# A nanobody at the strands and loops of a Bacillus protein

A lone tyrosine supplied the only aromatic ring at our binding site, on a cytosolic protein from Bacillus. It shared that surface with isoleucines on the strands and charged residues in the loops.

Here was the target: MTLGQKFKRFMSNHTETSDEHPVSELKSHYYKSTNAQVFQALEAMLSGHASYQVTSVSAERGEISANISMPKKAFLVATVISIRPFETAVDFNVTTETALPTDFGYSEKTVFSLYDELDKQLPRIDRS

And here was the starting nanobody: EVQLVESGGGLVQAGGSLRLSCVASGIDIMGHSMAWYRQPPGNERDWVATIFRARTYYADSVKGRFTVSRDNAKNTLYLQMNSLEPEDTATYYCWDYKKDIWGQGTLVTVSS

Structure prediction before any mutation:
Amino acid sequence: MTLGQKFKRFMSNHTETSDEHPVSELKSHYYKSTNAQVFQALEAMLSGHASYQVTSVSAERGEISANISMPKKAFLVATVISIRPFETAVDFNVTTETALPTDFGYSEKTVFSLYDELDKQLPRIDRS
Amino acid sequence: EVQLVESGGGLVQAGGSLRLSCVASGIDIMGHSMAWYRQPPGNERDWVATIFRARTYYADSVKGRFTVSRDNAKNTLYLQMNSLEPEDTATYYCWDYKKDIWGQGTLVTVSS
């Protein structure tokens, strides 16, 4: 990862995962699980977290939205993507509610924490 | 009432191209994972490609040669097949993961 990419990460109030993300840990995570299994695990994780308030659930679109109240206010969208019956991906999009152009890495750390917890519950696979 | 209908199959020489279409009716495929599968003669159905929003996924055997795309206004899924090989001979099916429905298939035959 270049110095310019490190600077953009730090100077951002938004983190979105993708297959092409230059930070390895922010590449999309894949699980050897059905869509329903992943969606259920994700919904339970978000609903059981004291700092999160789920605002929208759409199984049809594969999305869950939540407000994060602590330690910093943020907005989260989680997306569940079916590739094959037992190959399902999860993406996160976290935006910190701040007037500043940076959240000092908060949204990025939030995504790391979410993936770490999800990886403990679901059988993660490597899509390289 | 809910249907996926494939078309565009046919006979083509090796090295040629075909574009398959899958028209959906009775459902809106926007926001769904949609896939192409193929069944070679005498073999099981094999996964070919999946599309979800702007993301595409391909089986290794077709990467760089096949492109899956979607036209939401026409509620239609496409498979552009280039540099076709005899091993691509199969009946091609589209599939909606969420609804677990298949089309009737369209036959592609690639001759040497």
């Amino acid at each position: 990862m270049t110095l310019g990419q490190k600077f953009k990460r730090f100077m951002s109030n938004h983190t979105e995962t993708s297959d092409e993300h230059p930070v390895s840990e922010l590449k999309s995570h894949y699980y050897k699980s059905t869509n329903a299994q992943v969606f259920q695990a994700l919904e339970a994780m978000l609903s059981g977290h004291a700092s999160y308030q789920v605002t929208s659930v759409s199984a049809e679109r594969g999305e869950i939205s939540a407000n994060i109240s602590m330690p910093k206010k943020a907005f989260l969208v989680a997306t569940v993507i079916s590739i094959r019956p037992f190959e399902t991906a999860v993406d996160f999009n976290v935006t910190t509610e701040t007037a500043l152009p940076t959240d000092f890495g908060y949204s990025e750390k939030t995504v790391f924490s979410l993936y770490d917890e999800l990886d403990k519950q679901l059988p993660r696979i490597d899509r390289s | 009432e809910v249907q996926l209908v494939e078309s565009g199959g046919g006979l083509v020489q090796a090295g040629g191209s075909l574009r398959l279409s899958c028209v959906a009716s009775g459902i809106d495929i926007m926001g769904h994972s949609m896939a192409w599968y193929r069944q070679p003669p005498g073999n099981e159905r094999d996964w070919v490609a999946t599309i979800f929003r702007a993301r595409t996924y391909y089986a290794d055997s077709v990467k760089g040669r096949f492109t899956v795309s979607r036209d939401n206004a026409k509620n239609t899924l496409y498979l552009q097949m280039n540099s076709l090989e005899p091993e691509d001979t199969a009946t091609y099916y589209c599939w909606d993961y969420k609804k677990d429905i298949w089309g009737q298939g369209t036959l592609v035959t690639v001759s040497s």

All the structures and binding changes here were predicted by computation, and none was measured. Numbering ran sequentially along each chain, without an antibody scheme. A script chose the swaps, always in the binder, and each trial was compared with the running best.

## CDR2, CDR3 and the target's strands

Trial 1 put threonine in place of Arg53 in CDR2 and arginine in place of Lys98 in CDR3. It came out far behind in the prediction. Arg53 had formed a salt bridge with the target's Glu63 and a hydrogen bond to its Arg61 backbone, while Lys98 had bonded to its Ala59 backbone. No reliable pose emerged, but a short, neutral threonine probably could not replace that charge pairing.

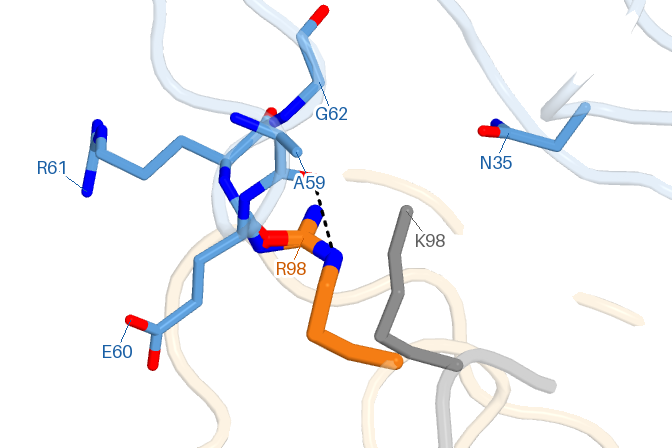
Arginine in place of Lys98, with the old side chain gray, the new one orange, and target residues including Ala59 and Glu60 blue. Here and below, any dashes link polar atoms that lie close in one sampled model; the discussion ignores those that don't recur across predictions.

Trial 2 tried tryptophan in place of Arg53 and asparagine in place of Arg55, and predicted affinity was far lower. Arg55, also in CDR2, had made salt bridges with the target's Asp19 and Asp91, hydrogen-bonded to Ser28 and leaned on Ile81. The variant's placement was uncertain. Both swaps removed positive charge facing acidic residues, a plausible cause.

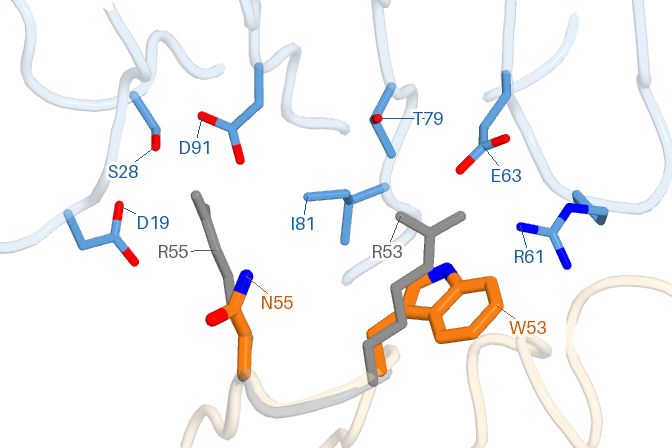
Tryptophan in place of Arg53 and asparagine in place of Arg55, overlaid on the earlier pose near target Asp19, Glu63 and Asp91.

In trial 3 we had leucine in place of Phe52, leucine in place of Arg55 and asparagine in place of Tyr97. Predicted binding was sharply reduced. Phe52 in CDR2 had rested on the target's Thr79 and Ile81. Tyr97 in CDR3 had lain against its Asn35, Ser82 and Pro85, bonding to the Asn35 and Pro85 backbones. Without a dependable structure, the cost of those rings could not be separated from that of the arginine.

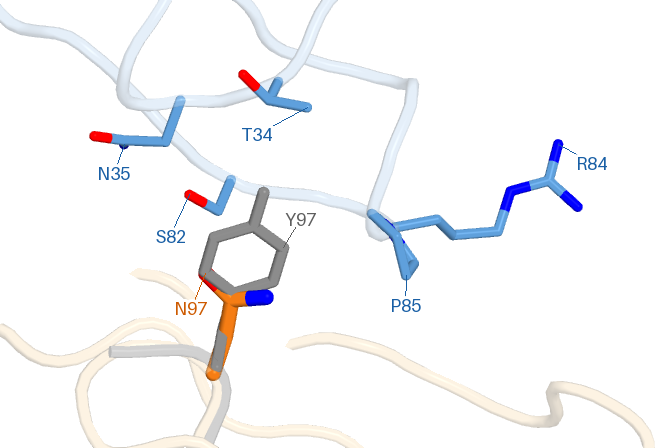
Asparagine in place of Tyr97, overlaid on the earlier pose near target Asn35, Ser82 and Pro85.

Trial 4, with asparagine in place of Tyr57 in CDR2 and tryptophan in place of Tyr97, scored far below the running best. Tyr57 had hydrogen-bonded to our lone target tyrosine, Tyr30, and pressed against it and Ile83. Asparagine may have covered too little of that patch, or tryptophan may have fitted poorly; the pose was too doubtful to tell.

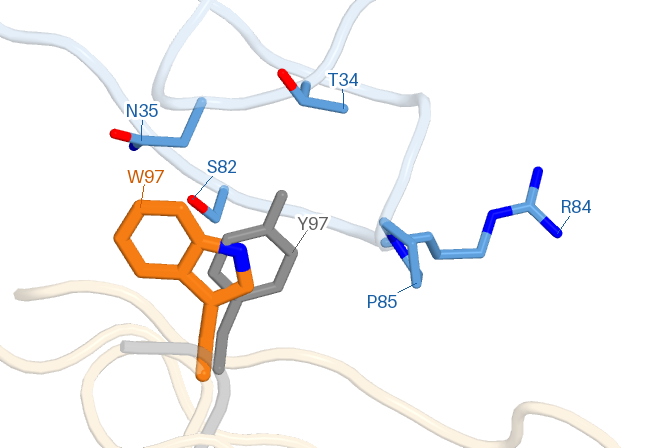
Tryptophan in place of Tyr97, overlaid on the earlier pose near target Asn35 and Pro85.

Trial 5 paired tyrosine in place of Phe52 with serine in place of Arg55, and was predicted to be very damaging. No convincing complex formed. Tyrosine preserved the ring that had met the target's Thr79 and Ile81, so suspicion fell more on serine, which lacked the reach and charge to pair with the aspartates.

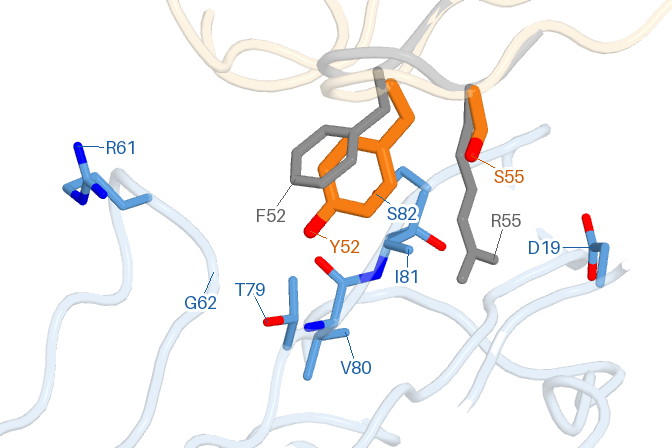
Tyrosine in place of Phe52 and serine in place of Arg55, overlaid on the earlier pose near target Asp19, Thr79 and Ile81.

Trial 6, still working from the starting design, put tryptophan in place of Tyr57. It came out ahead in the prediction. Tryptophan kept the hydrogen bond to the target's Tyr30 and the packing on Tyr30 and Ile83, and it also reached Ile81. The binder's Arg55 left Ile81, and its Tyr97 lost the Asn35 backbone bond, but broader hydrophobic cover apparently outweighed those losses. This became the running best.

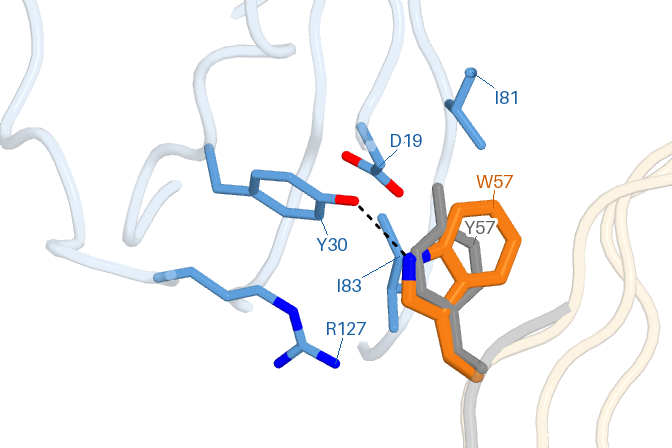
Tryptophan in place of Tyr57, beside target Tyr30, Ile81 and Ile83.

## Around the target's Ser82

Trial 7 put arginine in place of Tyr97, and predicted affinity was much lower. Tyrosine had spread across the target's Asn35, Ser82, Arg84 and Pro85, bonding to the Pro85 backbone. Arginine touched and hydrogen-bonded to Ser82 alone. The binder's Trp95 also left Pro85, and its His32 lost a bond to Glu60. A new salt bridge from Lys98 to the target's Glu60 seemingly could not compensate.

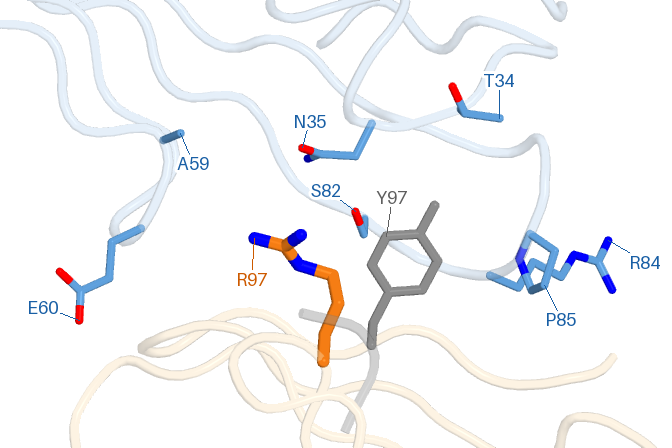
Arginine in place of Tyr97, beside target Asn35, Ser82, Arg84 and Pro85.

Trial 8 combined glutamine in place of Ser33 in CDR1, glutamine in place of Arg53 and valine in place of Tyr97. It scored far below the running best. Gln33 kept serine's bond to the target's Ser82 backbone and added one to the Val80 backbone. But Gln53 gave up the Glu63 salt bridge, and Val97 only grazed Ser82. Those losses probably dominated.

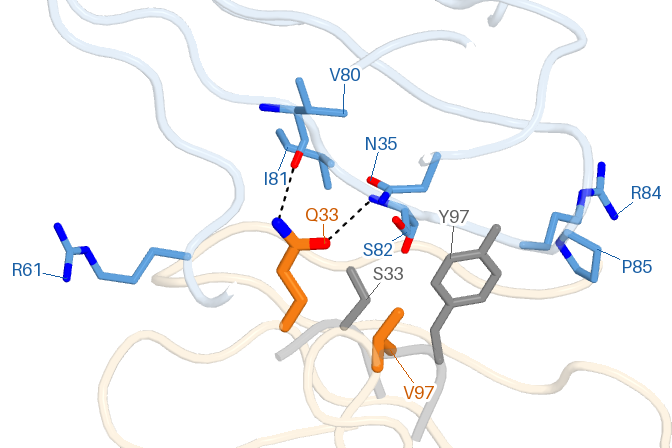
Glutamine in place of Ser33 and valine in place of Tyr97, beside target Val80, Ser82 and Pro85.

For trial 9, CDR1 received tyrosine in place of His32 and tyrosine in place of Ser33. Predicted binding was greatly reduced. His32 had hydrogen-bonded to the target's Glu60, and little Ser33 had sat against its Ser82. Bulky rings may have crowded this close approach, although there was no trustworthy pose to confirm it.

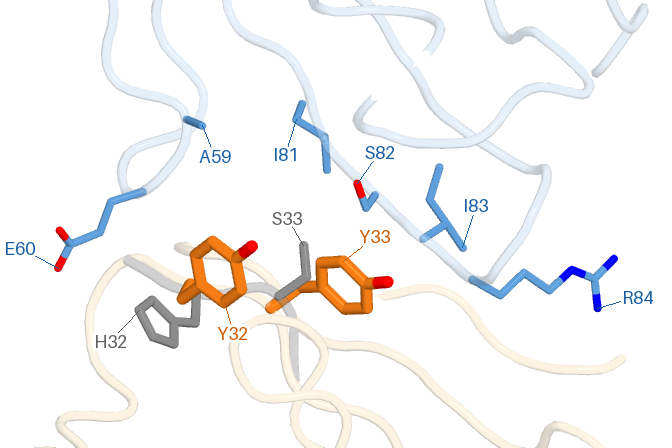
Tyrosine in place of both His32 and Ser33, with target Glu60 and Ser82.

Trial 10 tested asparagine in place of Ser33 alone, and predicted binding was essentially unchanged. Asparagine, also compact and polar, touched the target's Ser82 and bonded to its backbone as serine had. The binder's framework Trp47 gained a bond to the Ile83 backbone, while packing on the target's Pro85 and a bond to its Tyr30 slipped away. The running best kept serine.

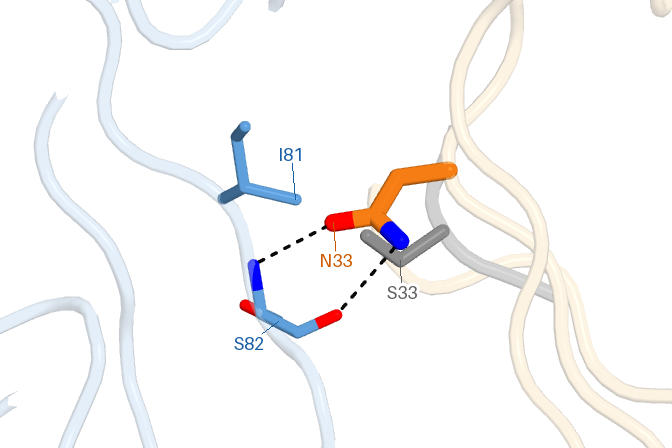
Asparagine in place of Ser33, beside target Ile81 and Ser82.

## The acidic residues and their neighbours

Trial 11 brought glutamate in place of Met30 in CDR1, asparagine in place of Ser33 and asparagine in place of Lys98. Together they were predicted to be advantageous, and all were carried forward. Binder position 30 had no lasting target contact before or after, and Asn33 still held the target's Ser82. At position 98 the backbone bond moved from the target's Ala59 to Glu60. The binder's Lys99 settled against Glu60 and its Tyr97 bonded to Asn35, though His32 lost its Glu60 bond. Since Asn33 alone had been neutral, the gain probably involved the other swaps.

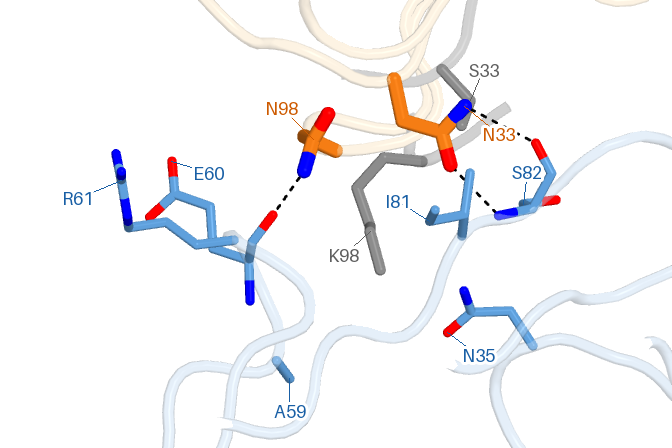
Asparagine in place of both Lys98 and Ser33, beside target Ala59, Glu60 and Ser82.

With serine in place of Asn33 and glutamine in place of Arg55, trial 12 came out far behind in the prediction. Serine preserved the contacts with the target's Ser82. Glutamine merely brushed Asp19, Glu20 and Ile81, giving up arginine's salt bridges and its bond to Ser28. Serine and asparagine had been interchangeable earlier, so the missing arginine was the likelier cause.

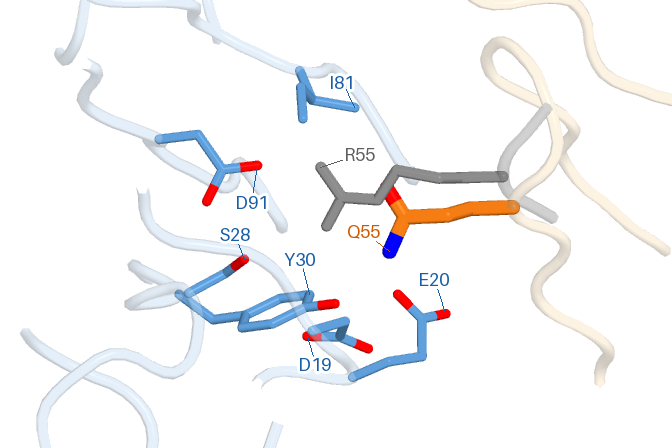
Glutamine in place of Arg55, beside target Asp19, Ser28 and Asp91.

Trial 13 put tryptophan in place of Phe52, glutamate in place of Arg55 and lysine in place of Trp57. Predicted affinity was far lower, and the complex could not be placed with confidence. In the old arrangement, glutamate would have faced the target's like-charged Asp19 and Asp91, and lysine would have offered no ring to Tyr30 and the isoleucines. Extra bulk against Thr79 may also have mattered.

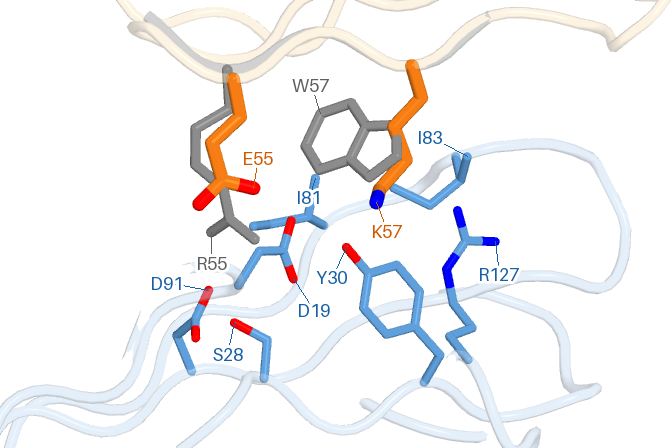
Lysine in place of Trp57 and glutamate in place of Arg55, overlaid on the earlier pose near target Asp19, Tyr30 and Asp91.

In trial 14 we had aspartate in place of Gly31 in CDR1 and arginine in place of Tyr97. Predicted binding was improved, and both swaps entered the running best. Like glycine, Asp31 made no persistent target contact. Arg97 gave up tyrosine's hold on the target's Asn35, stayed against Ser82 and bonded to the Ala59 and Glu60 backbones, while the binder's Asn98 lost its Glu60 bond. The same arginine had scored far below tyrosine in trial 7. Perhaps replacing the positive Lys98 next door, or making CDR1 more acidic, let it settle onto this loop, but no trial separated those possibilities.

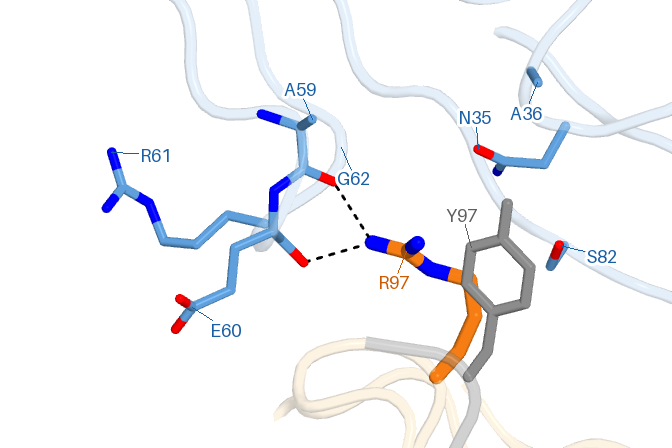
Arginine in place of Tyr97, beside target Ala59, Glu60 and Ser82.

Trial 15 used isoleucine in place of Thr50 in CDR2, lysine in place of Arg53 and isoleucine in place of Arg97. The set was predicted to be severely damaging. Thr50 had bonded to the target's Ile83 backbone, and Arg97 to the backbone around Glu60, bonds that isoleucine side chains could not supply. Lysine retained a charge for Glu63, with less reach. With no credible pose, these remained possible explanations.

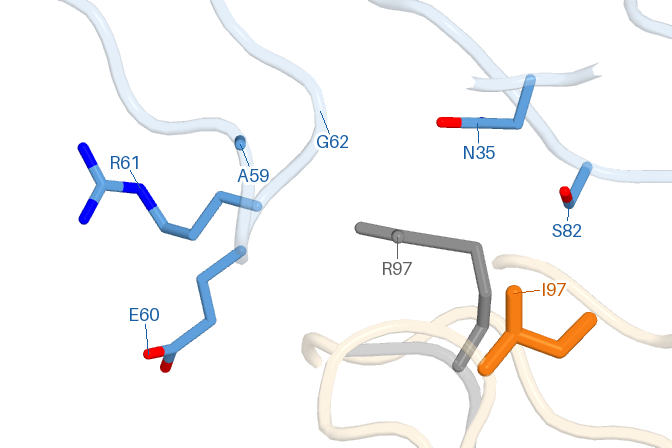
Isoleucine in place of Arg97, overlaid on the earlier pose near target Ala59, Glu60 and Ser82.

Trial 16 introduced lysine in place of Asp28 in CDR1, with tyrosine in place of Arg97 and tyrosine in place of Lys99 in CDR3. It scored below the running best. Binder position 28 had no stable target contact either way. Tyr97 recovered the target's Asn35 but surrendered arginine's backbone bonds, and Tyr99 only skimmed Glu60, where lysine had formed a salt bridge. A looser grip on that loop was a reasonable inference.

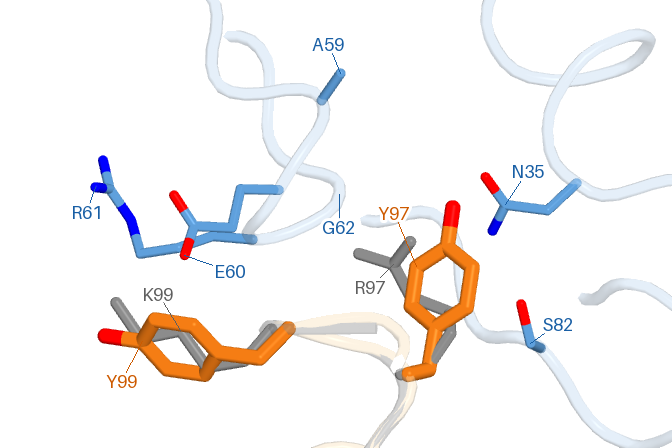
Tyrosine in place of both Arg97 and Lys99, beside target Asn35, Glu60 and Ser82.

## The whole interface

The overall best came from trial 14, far ahead of the start in the prediction and with a confidently modelled interface. It carried Glu30, Asp31, Asn33, Trp57, Arg97 and Asn98 as its changes.

Its sequence was: EVQLVESGGGLVQAGGSLRLSCVASGIDIEDHNMAWYRQPPGNERDWVATIFRARTWYADSVKGRFTVSRDNAKNTLYLQMNSLEPEDTATYYCWDRNKDIWGQGTLVTVSS

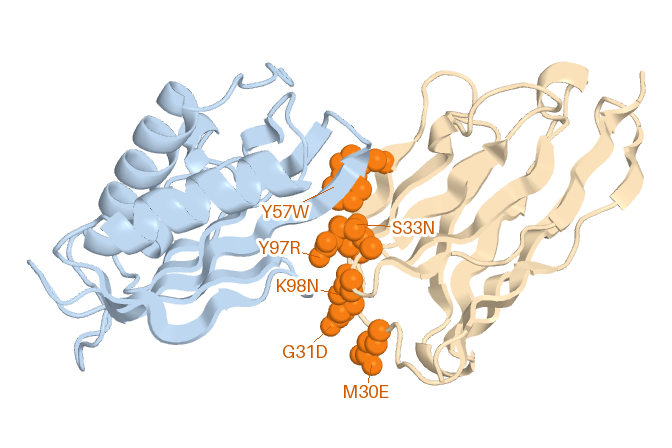
The final complex, with the target pale blue, the binder pale orange and side chains differing from the start as orange spheres.

So what did this target want from a binder? In CDR2, the predictions favored arginine at 55 for the target's Asp19 and Asp91, and tryptophan at 57 for its Tyr30, Ile81 and Ile83. They also favored keeping Arg53 opposite Glu63 and Phe52 over Thr79 and Ile81, though those positions were only changed alongside others. Along the target's Ser82 and Ile83 backbone, the preferred design had compact hydrogen-bonding residues at binder positions 33 and 50, supported by Trp47.

In CDR3, the predictions favored Arg97, Asn98 and Lys99 at the target's Glu60 loop, with arginine preferred at 97 only in the company of other swaps. They disfavored combinations that removed or reversed CDR2's positive charges, stripped its aromatic rings, put bulky rings at 32 and 33, or traded backbone-bonding side chains for aliphatic ones.